# Designing a minibinder for RC1_3464

The target is RC1_3464, a nucleotide-binding protein from Rhodospirillum centenum.

Target sequence: MPSFDIVSKTDLAEVQNAIDGVLRELQNRFDFKGSKSTIERKENEITLHTEDKTKLSQLQEMVKGYFVRRKLDPGALDWGREENAAGGTLRQVVTVRQGIDQDLAKKIVKAVKDSKMKVQASIQGDELRITGKKIDDLQECIRLVKGLKIEQPLQYVNFRD

The 63-residue starting binder: PSEEEEEGDREGDEDILLLLLEILEYNGFKATPEEARTSNTDAAKQYRALLRQIDAVRRRLAQ

Backbone model:
């Protein structure tokens, strides 16, 4: 029976390359001269730390820019609260979304079910499997999911008939 | 196989090709031919797998 998977993968090695780009720009940028701004990554969490809101906003824009340069979708980024830190500085944890969480999975499954398409959507850990008899129904399912305008990047993979 | 069976397989293959081409567009991967061939990223691997499927279907349709 024809099927494909919906996944949301972000390559963490490429994320590190983007962060390395930000670090290089911080060293060379005139408006950050003497700044104690830092960016660090541990697994899928990125921590931004800087002096004030102006610098934090500039750092956020650098992160997005280097994501795009590395062909990463900034929609994968979950921007945490901007928190006060020692010495009147600001800190923000940014999480790189990996996989499809339960809330998003249920949203997609419900949309497919409500559409009355002749496809089945099943949750497979952090992925979804779409199964249907007709290729046309699979194609309409992809269009439906795209029309949900989900900010987190999705990939359609592993087609088999 | 009869011509009707071969034509039925051709219609199925045309639908599969259209699906795979739309997936290619929606996944949105952009790469130089060199990156597409040599990169070890998940995106590059997905892209190469998709292109292989597209090529296989196109070859069936060309015959």
């Amino acid at each position: 029976m024809p099927s494909f998977d919906i996944v949301s993968k972000t390559d963490l090695a490429e994320v590190q390359n983007a962060i390395d780009g930000v670090l290089r720009e911080l060293q060379n940028r005139f408006d950050f001269k003497g700044s104690k701004s830092t960016i660090e990554r541990k697994e899928n969490e990125i921590t931004l730390h800087t002096e004030d809101k102006t610098k934090l906003s500039q750092l956020q824009e650098m992160v997005k820019g280097y994501f795009v340069r590395r062909k990463l979708d900034p929609g994968a980024l979950d921007w945490g609260r901007e928190e006060n830190a020692a010495g009147g500085t600001l800190r923000q944890v940014v999480t790189v979304r990996q996989g499809i969480d339960q809330d998003l999975a249920k949203k997609i499954v419900k949309a497919v079910k409500d559409s009355k398409m002749k496809v089945q959507a099943s949750i497979q850990g952090d992925e979804l499997r779409i199964t249907g008899k007709k290729i046309d129904d699979l194609q309409e399912c992809i269009r439906l999911v795209k029309g949900l305008k989900i900010e987190q990047p999705l990939q359609y993979v592993n087609f088999r008939d | 196989p009869s011509e009707e069976e071969e034509e039925g397989d051709r219609e199925g293959d045309e639908d599969i090709l259209l699906l795979l081409l739309e997936i290619l567009e929606y996944n949105g991967f952009k790469a130089t031919p060199e990156e597409a061939r040599t990169s070890n990223t998940d995106a590059a691997k997905q892209y190469r797998a998709l292109l292989r499927q597209i090529d296989a279907v196109r070859r069936r349709l060309a015959q």

The site lies mainly between a target helix (I135 to K146) and the strand and tail running from Q155 to D161. Hydrophobic I135, L138, I142, Y156 and F159 are bordered by acidic D136 and D161 and basic R143 and K146. Binder helix 1 covers this surface, while helix 3 meets the strand and the loop around target D11.

All structures and binding effects here are computed predictions, not experimental findings. Each round makes replacements in the template, the best binder so far.

## The strand and the charged rim

Round 1 makes T41N/Q46S. Binder T41 rests against target D11 and E14, and Q46 against V157. If this pair is tested, it should come out far behind the template. N41 hydrogen-bonds to D11 but leaves E14, while S46 still reaches V157. Several helix 1 contacts also shift, but nothing clearly explains so large a drop.

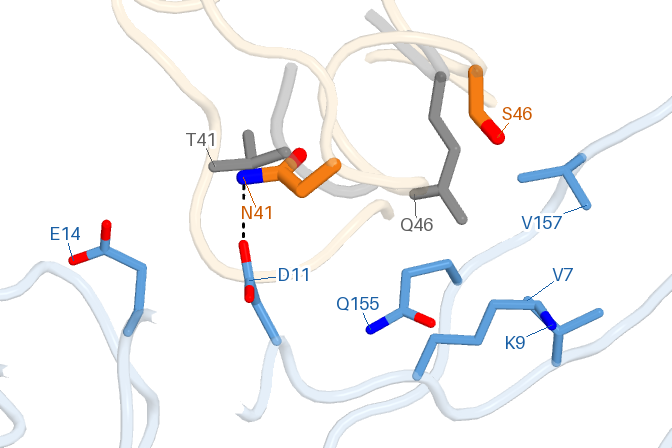
T41N/Q46S near target D11, E14 and V157, with old side chains gray, new ones orange and target residues blue. Dashes in these pictures mark polar contacts in a single prediction; the text counts only contacts that most of the models share.

Round 2 makes D15A/Y26A in helix 1. D15 touches target I135 and sits near D136, while Y26 covers I142, K146 and Y156. With these replacements, the binder is predicted to hold the target more firmly, and both enter the template. A15 keeps I135, A26 keeps Y156, and binder E22 gains a salt bridge to K146. Less repulsion from D136 or freer access to K146 could account for the gain.

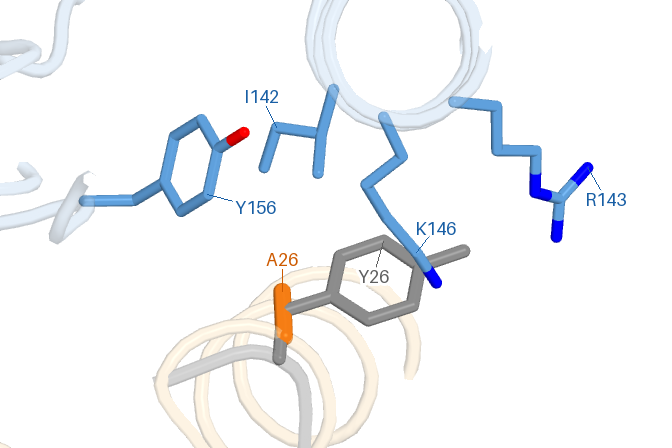
Y26A beside target I142, R143, K146 and Y156.

## Helix 3 and the target helix

Round 3 makes L50N/R58L, at helix 3 positions with no lasting target contact. It would seem that the pair leaves predicted affinity about where it was, so the template stays. Neither new side chain engages the target, which probably explains the indifference.

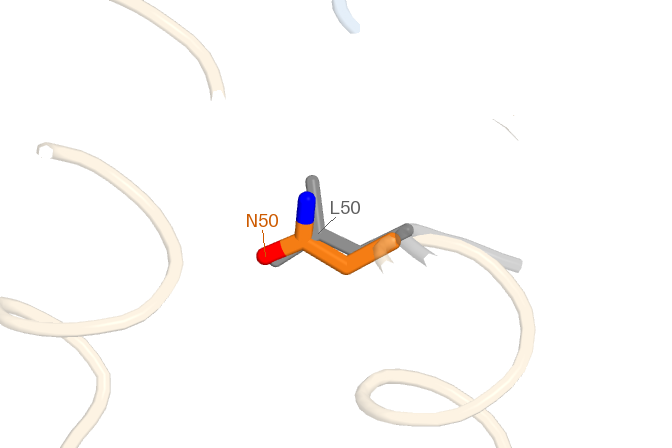
L50N, with no target residue near enough to draw.

Round 4 makes D42I/Q46W. D42 forms a backbone hydrogen bond to target D11, bringing two acids close, and Q46 lies against Q155 and V157. Against the template, the pair is predicted to make a far poorer binder. The modelled complex is too uncertain to assign contacts. One possibility is that tryptophan is too bulky beside the strand.

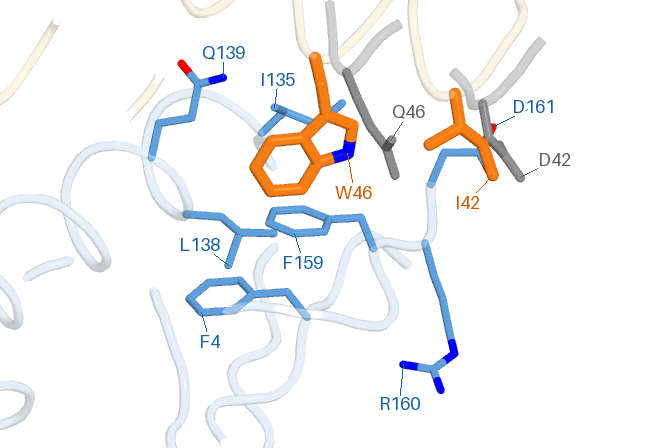
D42I/Q46W with the template overlaid on the new pose, near target F4, I135 and F159.

Round 5 makes E22L/Q46L. E22, in helix 1, hydrogen-bonds to target Q139 and pairs with R143 and K146, while Q46 meets Q155 and V157. The variant's predicted affinity decreases sharply, and no reliable binding arrangement emerges. Leucine cannot supply glutamate's polar bonds, a plausible cause, although Q46L may also contribute.

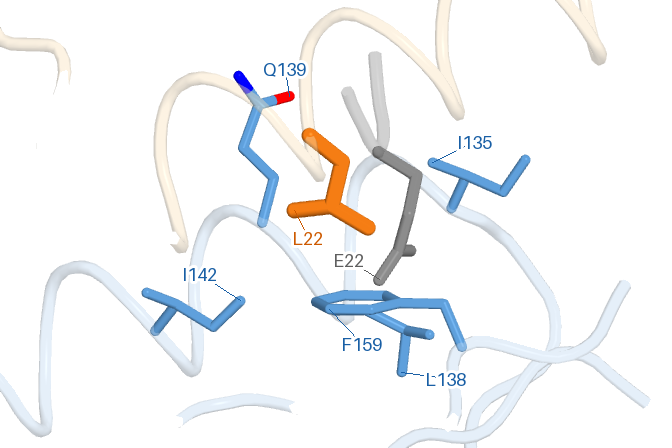
E22L with the template overlaid on the new pose, near target L138, Q139 and I142.

## The acidic patches and the middle of helix 1

Round 6 makes A15R/I16K/D42I. A15 touches target I135, I16 touches I135, F159 and D161, and D42 sits by D11. If tested, this combination should come out ahead, and it becomes the template. R15 forms a salt bridge with D136, and K16 with D161. I42 keeps the backbone bond to D11, sheds the like charge and reaches K9. All three suit the target's acidic patches, so none can take sole credit. Since D42I is tolerated here, Q46W looks the likelier culprit in round 4.

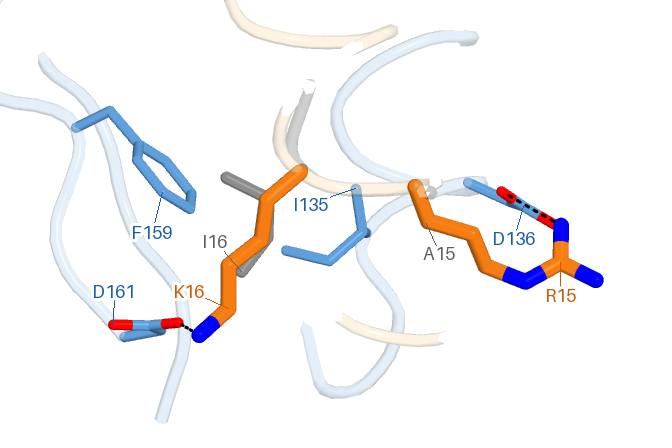
A15R/I16K beside target I135, D136, F159 and D161.

Round 7 makes R15H/E22H/N27Y. R15 pairs with target D136, E22 engages Q139 and R143, and N27 touches Q155 and hydrogen-bonds to the Y156 backbone. With these replacements, the binder is expected to hold the target much less firmly. Its position on the target becomes uncertain. Mostly neutral histidine is a poor salt-bridge partner, and tyrosine may not fit where the small amide reached the backbone.

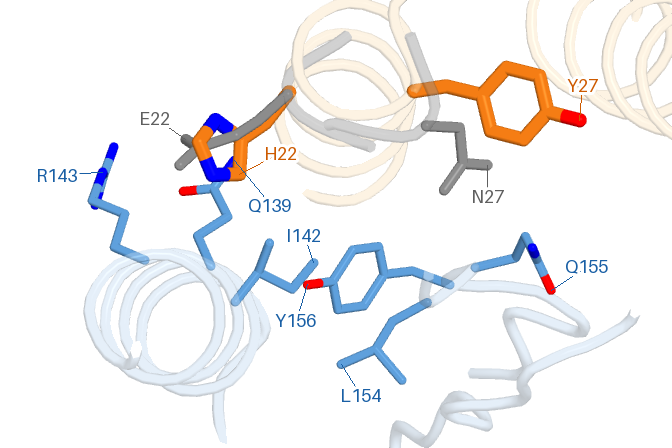
E22H/N27Y beside target Q139, R143, Q155 and Y156.

Round 8 makes R15A/L18R/I23M. R15 contacts target I135 and D136, L18 grazes Q139, and I23 sits on I142 and Y156. It would seem that the set leaves predicted affinity slightly higher, and it is carried forward. R18 takes over the D136 salt bridge, M23 spreads across Y156, V157 and F159, and binder E22 pairs with K146 again after losing it in round 6. Flexible methionine may follow the strand better, though its effect is not isolated.

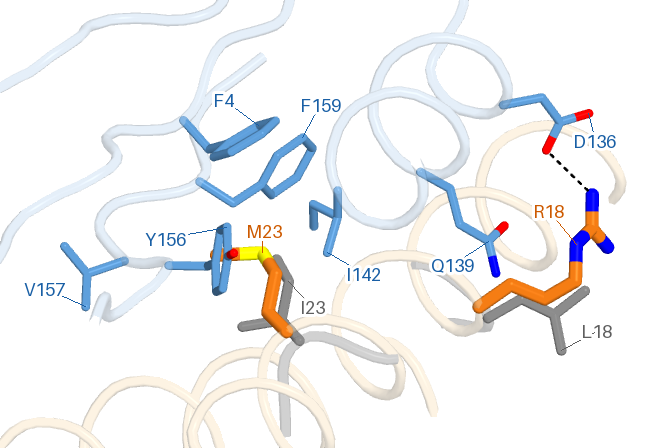
L18R/I23M near target D136, Y156, V157 and F159.

## The hydrophobic centre and its edges

Round 9 makes R18Q/M23F/L50F. R18 pairs with target D136, M23 covers Y156, V157 and F159, and L50 only brushes Y156. Against the template, this is predicted to be a much poorer binder. F23 adds F4 and I142, and F50 settles on Y156 and V157, but the salt bridges to D136 and K146 disappear. The added hydrophobic contact apparently fails to compensate, and the rigid rings may crowd the interface.

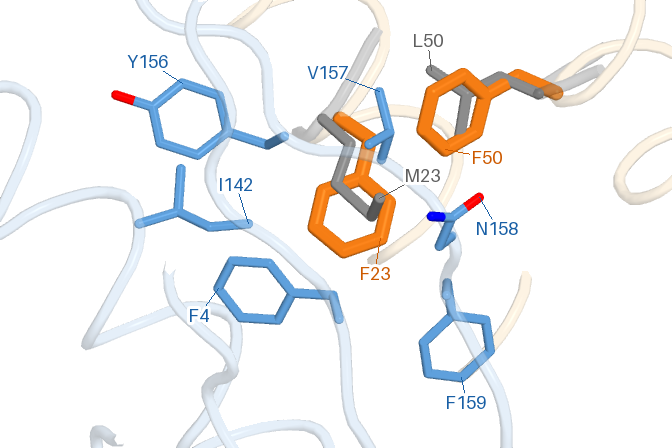
M23F/L50F near target F4, I142, Y156 and V157.

Round 10 makes K16I/Q46R. K16 lies along target I135 and F159 and pairs with D161, while Q46 meets Q155 and V157. The variant's computed affinity decreases steeply. I16 loses D161, R46 trades Q155 for K9, and the bridges to D136 and K146 also go. Placing arginine beside positively charged K9 may be part of the cost.

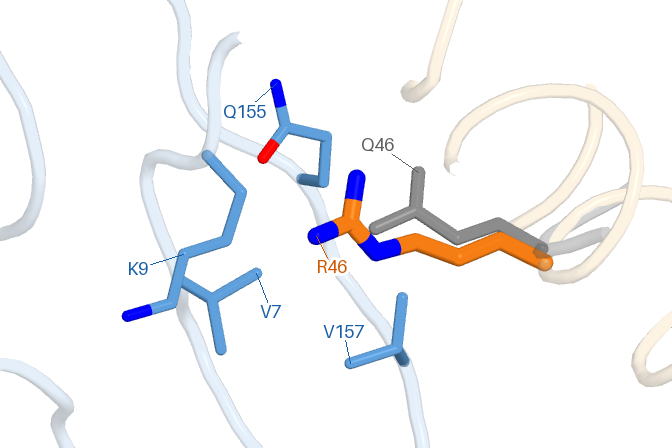
Q46R beside target V7, K9, Q155 and V157.

Round 11 makes A15Y/M23Y/K30Q. A15 touches target I135, M23 lies over Y156, V157 and F159, and loop residue K30 skims K71. If tested, this set should come out far behind the template. The binder cannot be placed with confidence, so crowding by the tyrosines is only a guess.

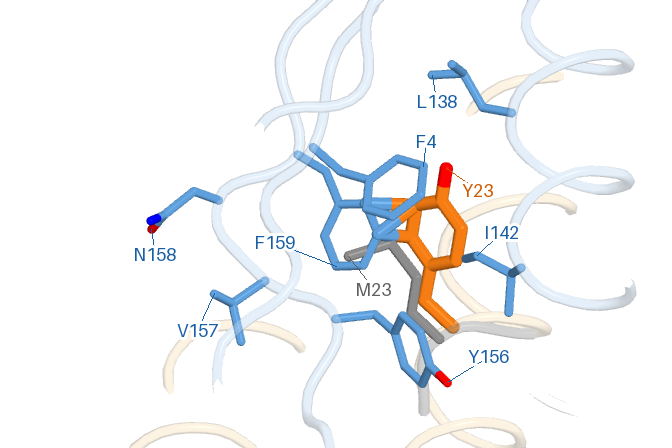
M23Y among target F4, I142, Y156 and F159.

Round 12 makes M23W/K30D, again replacing the methionine over the strand and the lysine near target K71. With this pair, the modelled binder holds the target far less firmly. W23 adds F4 and I142, and D30 makes a backbone hydrogen bond to K71. However, binder L19 loses L138 and L20 loses F159, suggesting that the large ring props helix 1 away from the surface.

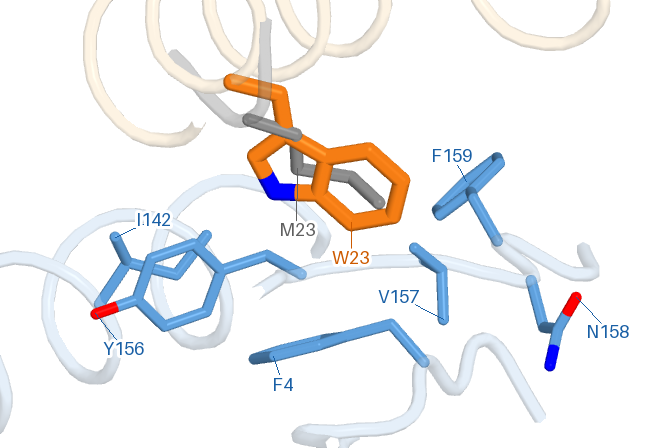
M23W among target F4, I142, Y156, V157 and F159.

## The D11 loop and the face of helix 1

Round 13 makes T41S/I42V/L50Q. T41 touches target E14, I42 meets K9 and D11, and L50 brushes Y156. It would seem that these replacements leave predicted affinity lower. S41 hardly reaches the target, V42 keeps its partners, and Q50 hydrogen-bonds to the Y156 backbone. Binder E35 also loses its salt bridge to K71. The smaller side chains may loosen this edge.

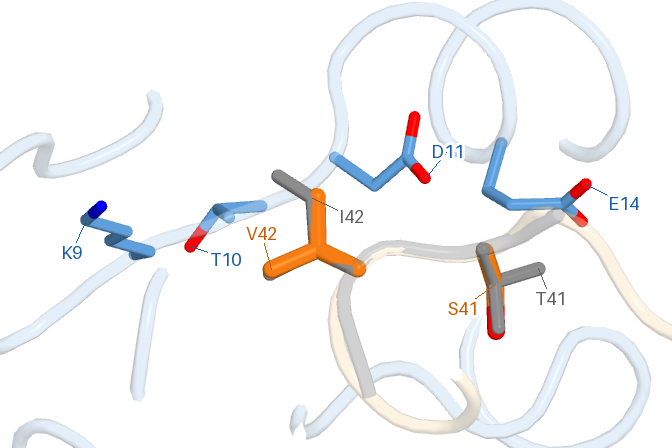
T41S/I42V beside target K9, T10, D11 and E14.

Round 14 makes A15R/K16I. Both old residues touch target I135, and K16 also meets F159 and pairs with D161. The binder is predicted to be essentially unchanged, and the template stays. R15 takes the D136 bridge from binder R18, while I16 keeps the same neighbours without a salt bridge. The D161 bridge therefore looks dispensable here, which points to Q46R in round 10.

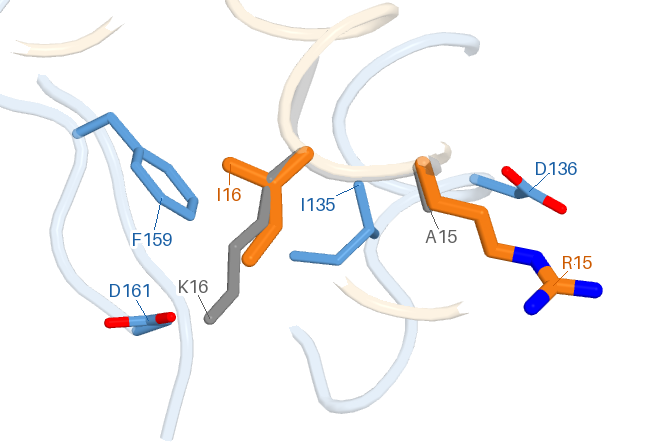
A15R/K16I beside target I135, D136, F159 and D161.

Round 15 makes L19K/E22H/M23V. L19 nestles among target I135, L138, Q139 and F159, E22 bonds to Q139, R143 and K146, and M23 covers Y156, V157 and F159. The variant's expected affinity decreases greatly, with no dependable model of the complex. Burying a lysine, removing an acid and shortening the methionine could each contribute.

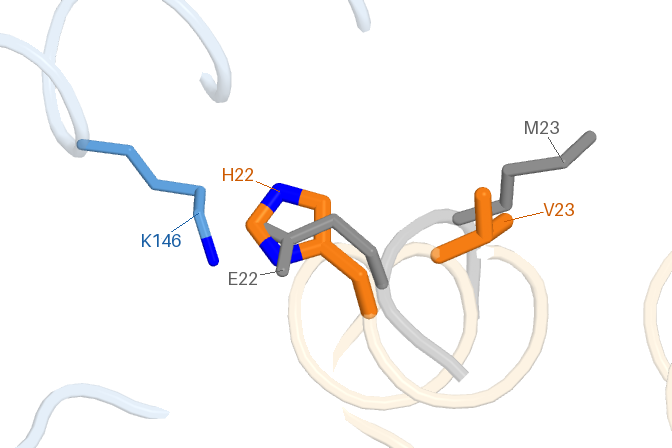
E22H/M23V with the template overlaid on the new pose, near target K146.

## What the target wants

The best design comes from round 8. It carries D15A/I16K/L18R/I23M/Y26A/D42I and is predicted to bind far better than the start, with a confidently modelled interface.

Final sequence: PSEEEEEGDREGDEAKLRLLLEMLEANGFKATPEEARTSNTIAAKQYRALLRQIDAVRRRLAQ

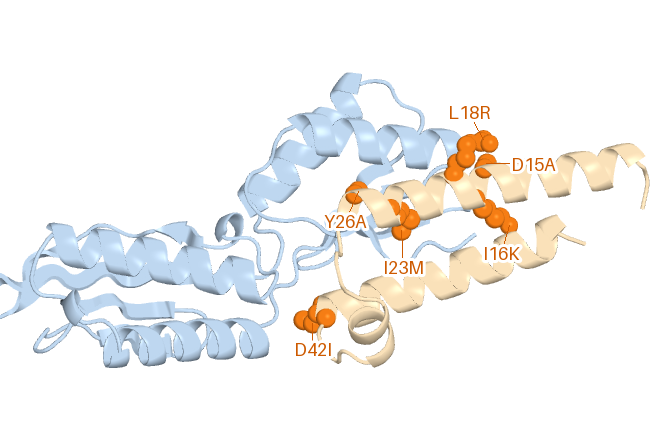
The final complex, with the target pale blue, the binder pale orange and side chains changed from the start as orange spheres.

Because replacements come in groups, preferences at single positions are inferences. The predictions favor an aliphatic centre on helix 1, with L19, L20 and M23 covering the surface around target F159. Around it they favor matched charges: E22 facing R143 and K146, an arginine at 15 or 18 facing D136, and no acid at 15 or 42. Position 16 accepts lysine or isoleucine, and alanine suffices at 26. Binder N27 and Q53 offer amides to the target backbone, while T41 and I42 cover the D11 region.

The predictions disfavor aromatic rings at 23, a charge at 19, and replacing E22 or Q46. Every variant with one of these changes is predicted to bind far more weakly, even when it adds contacts.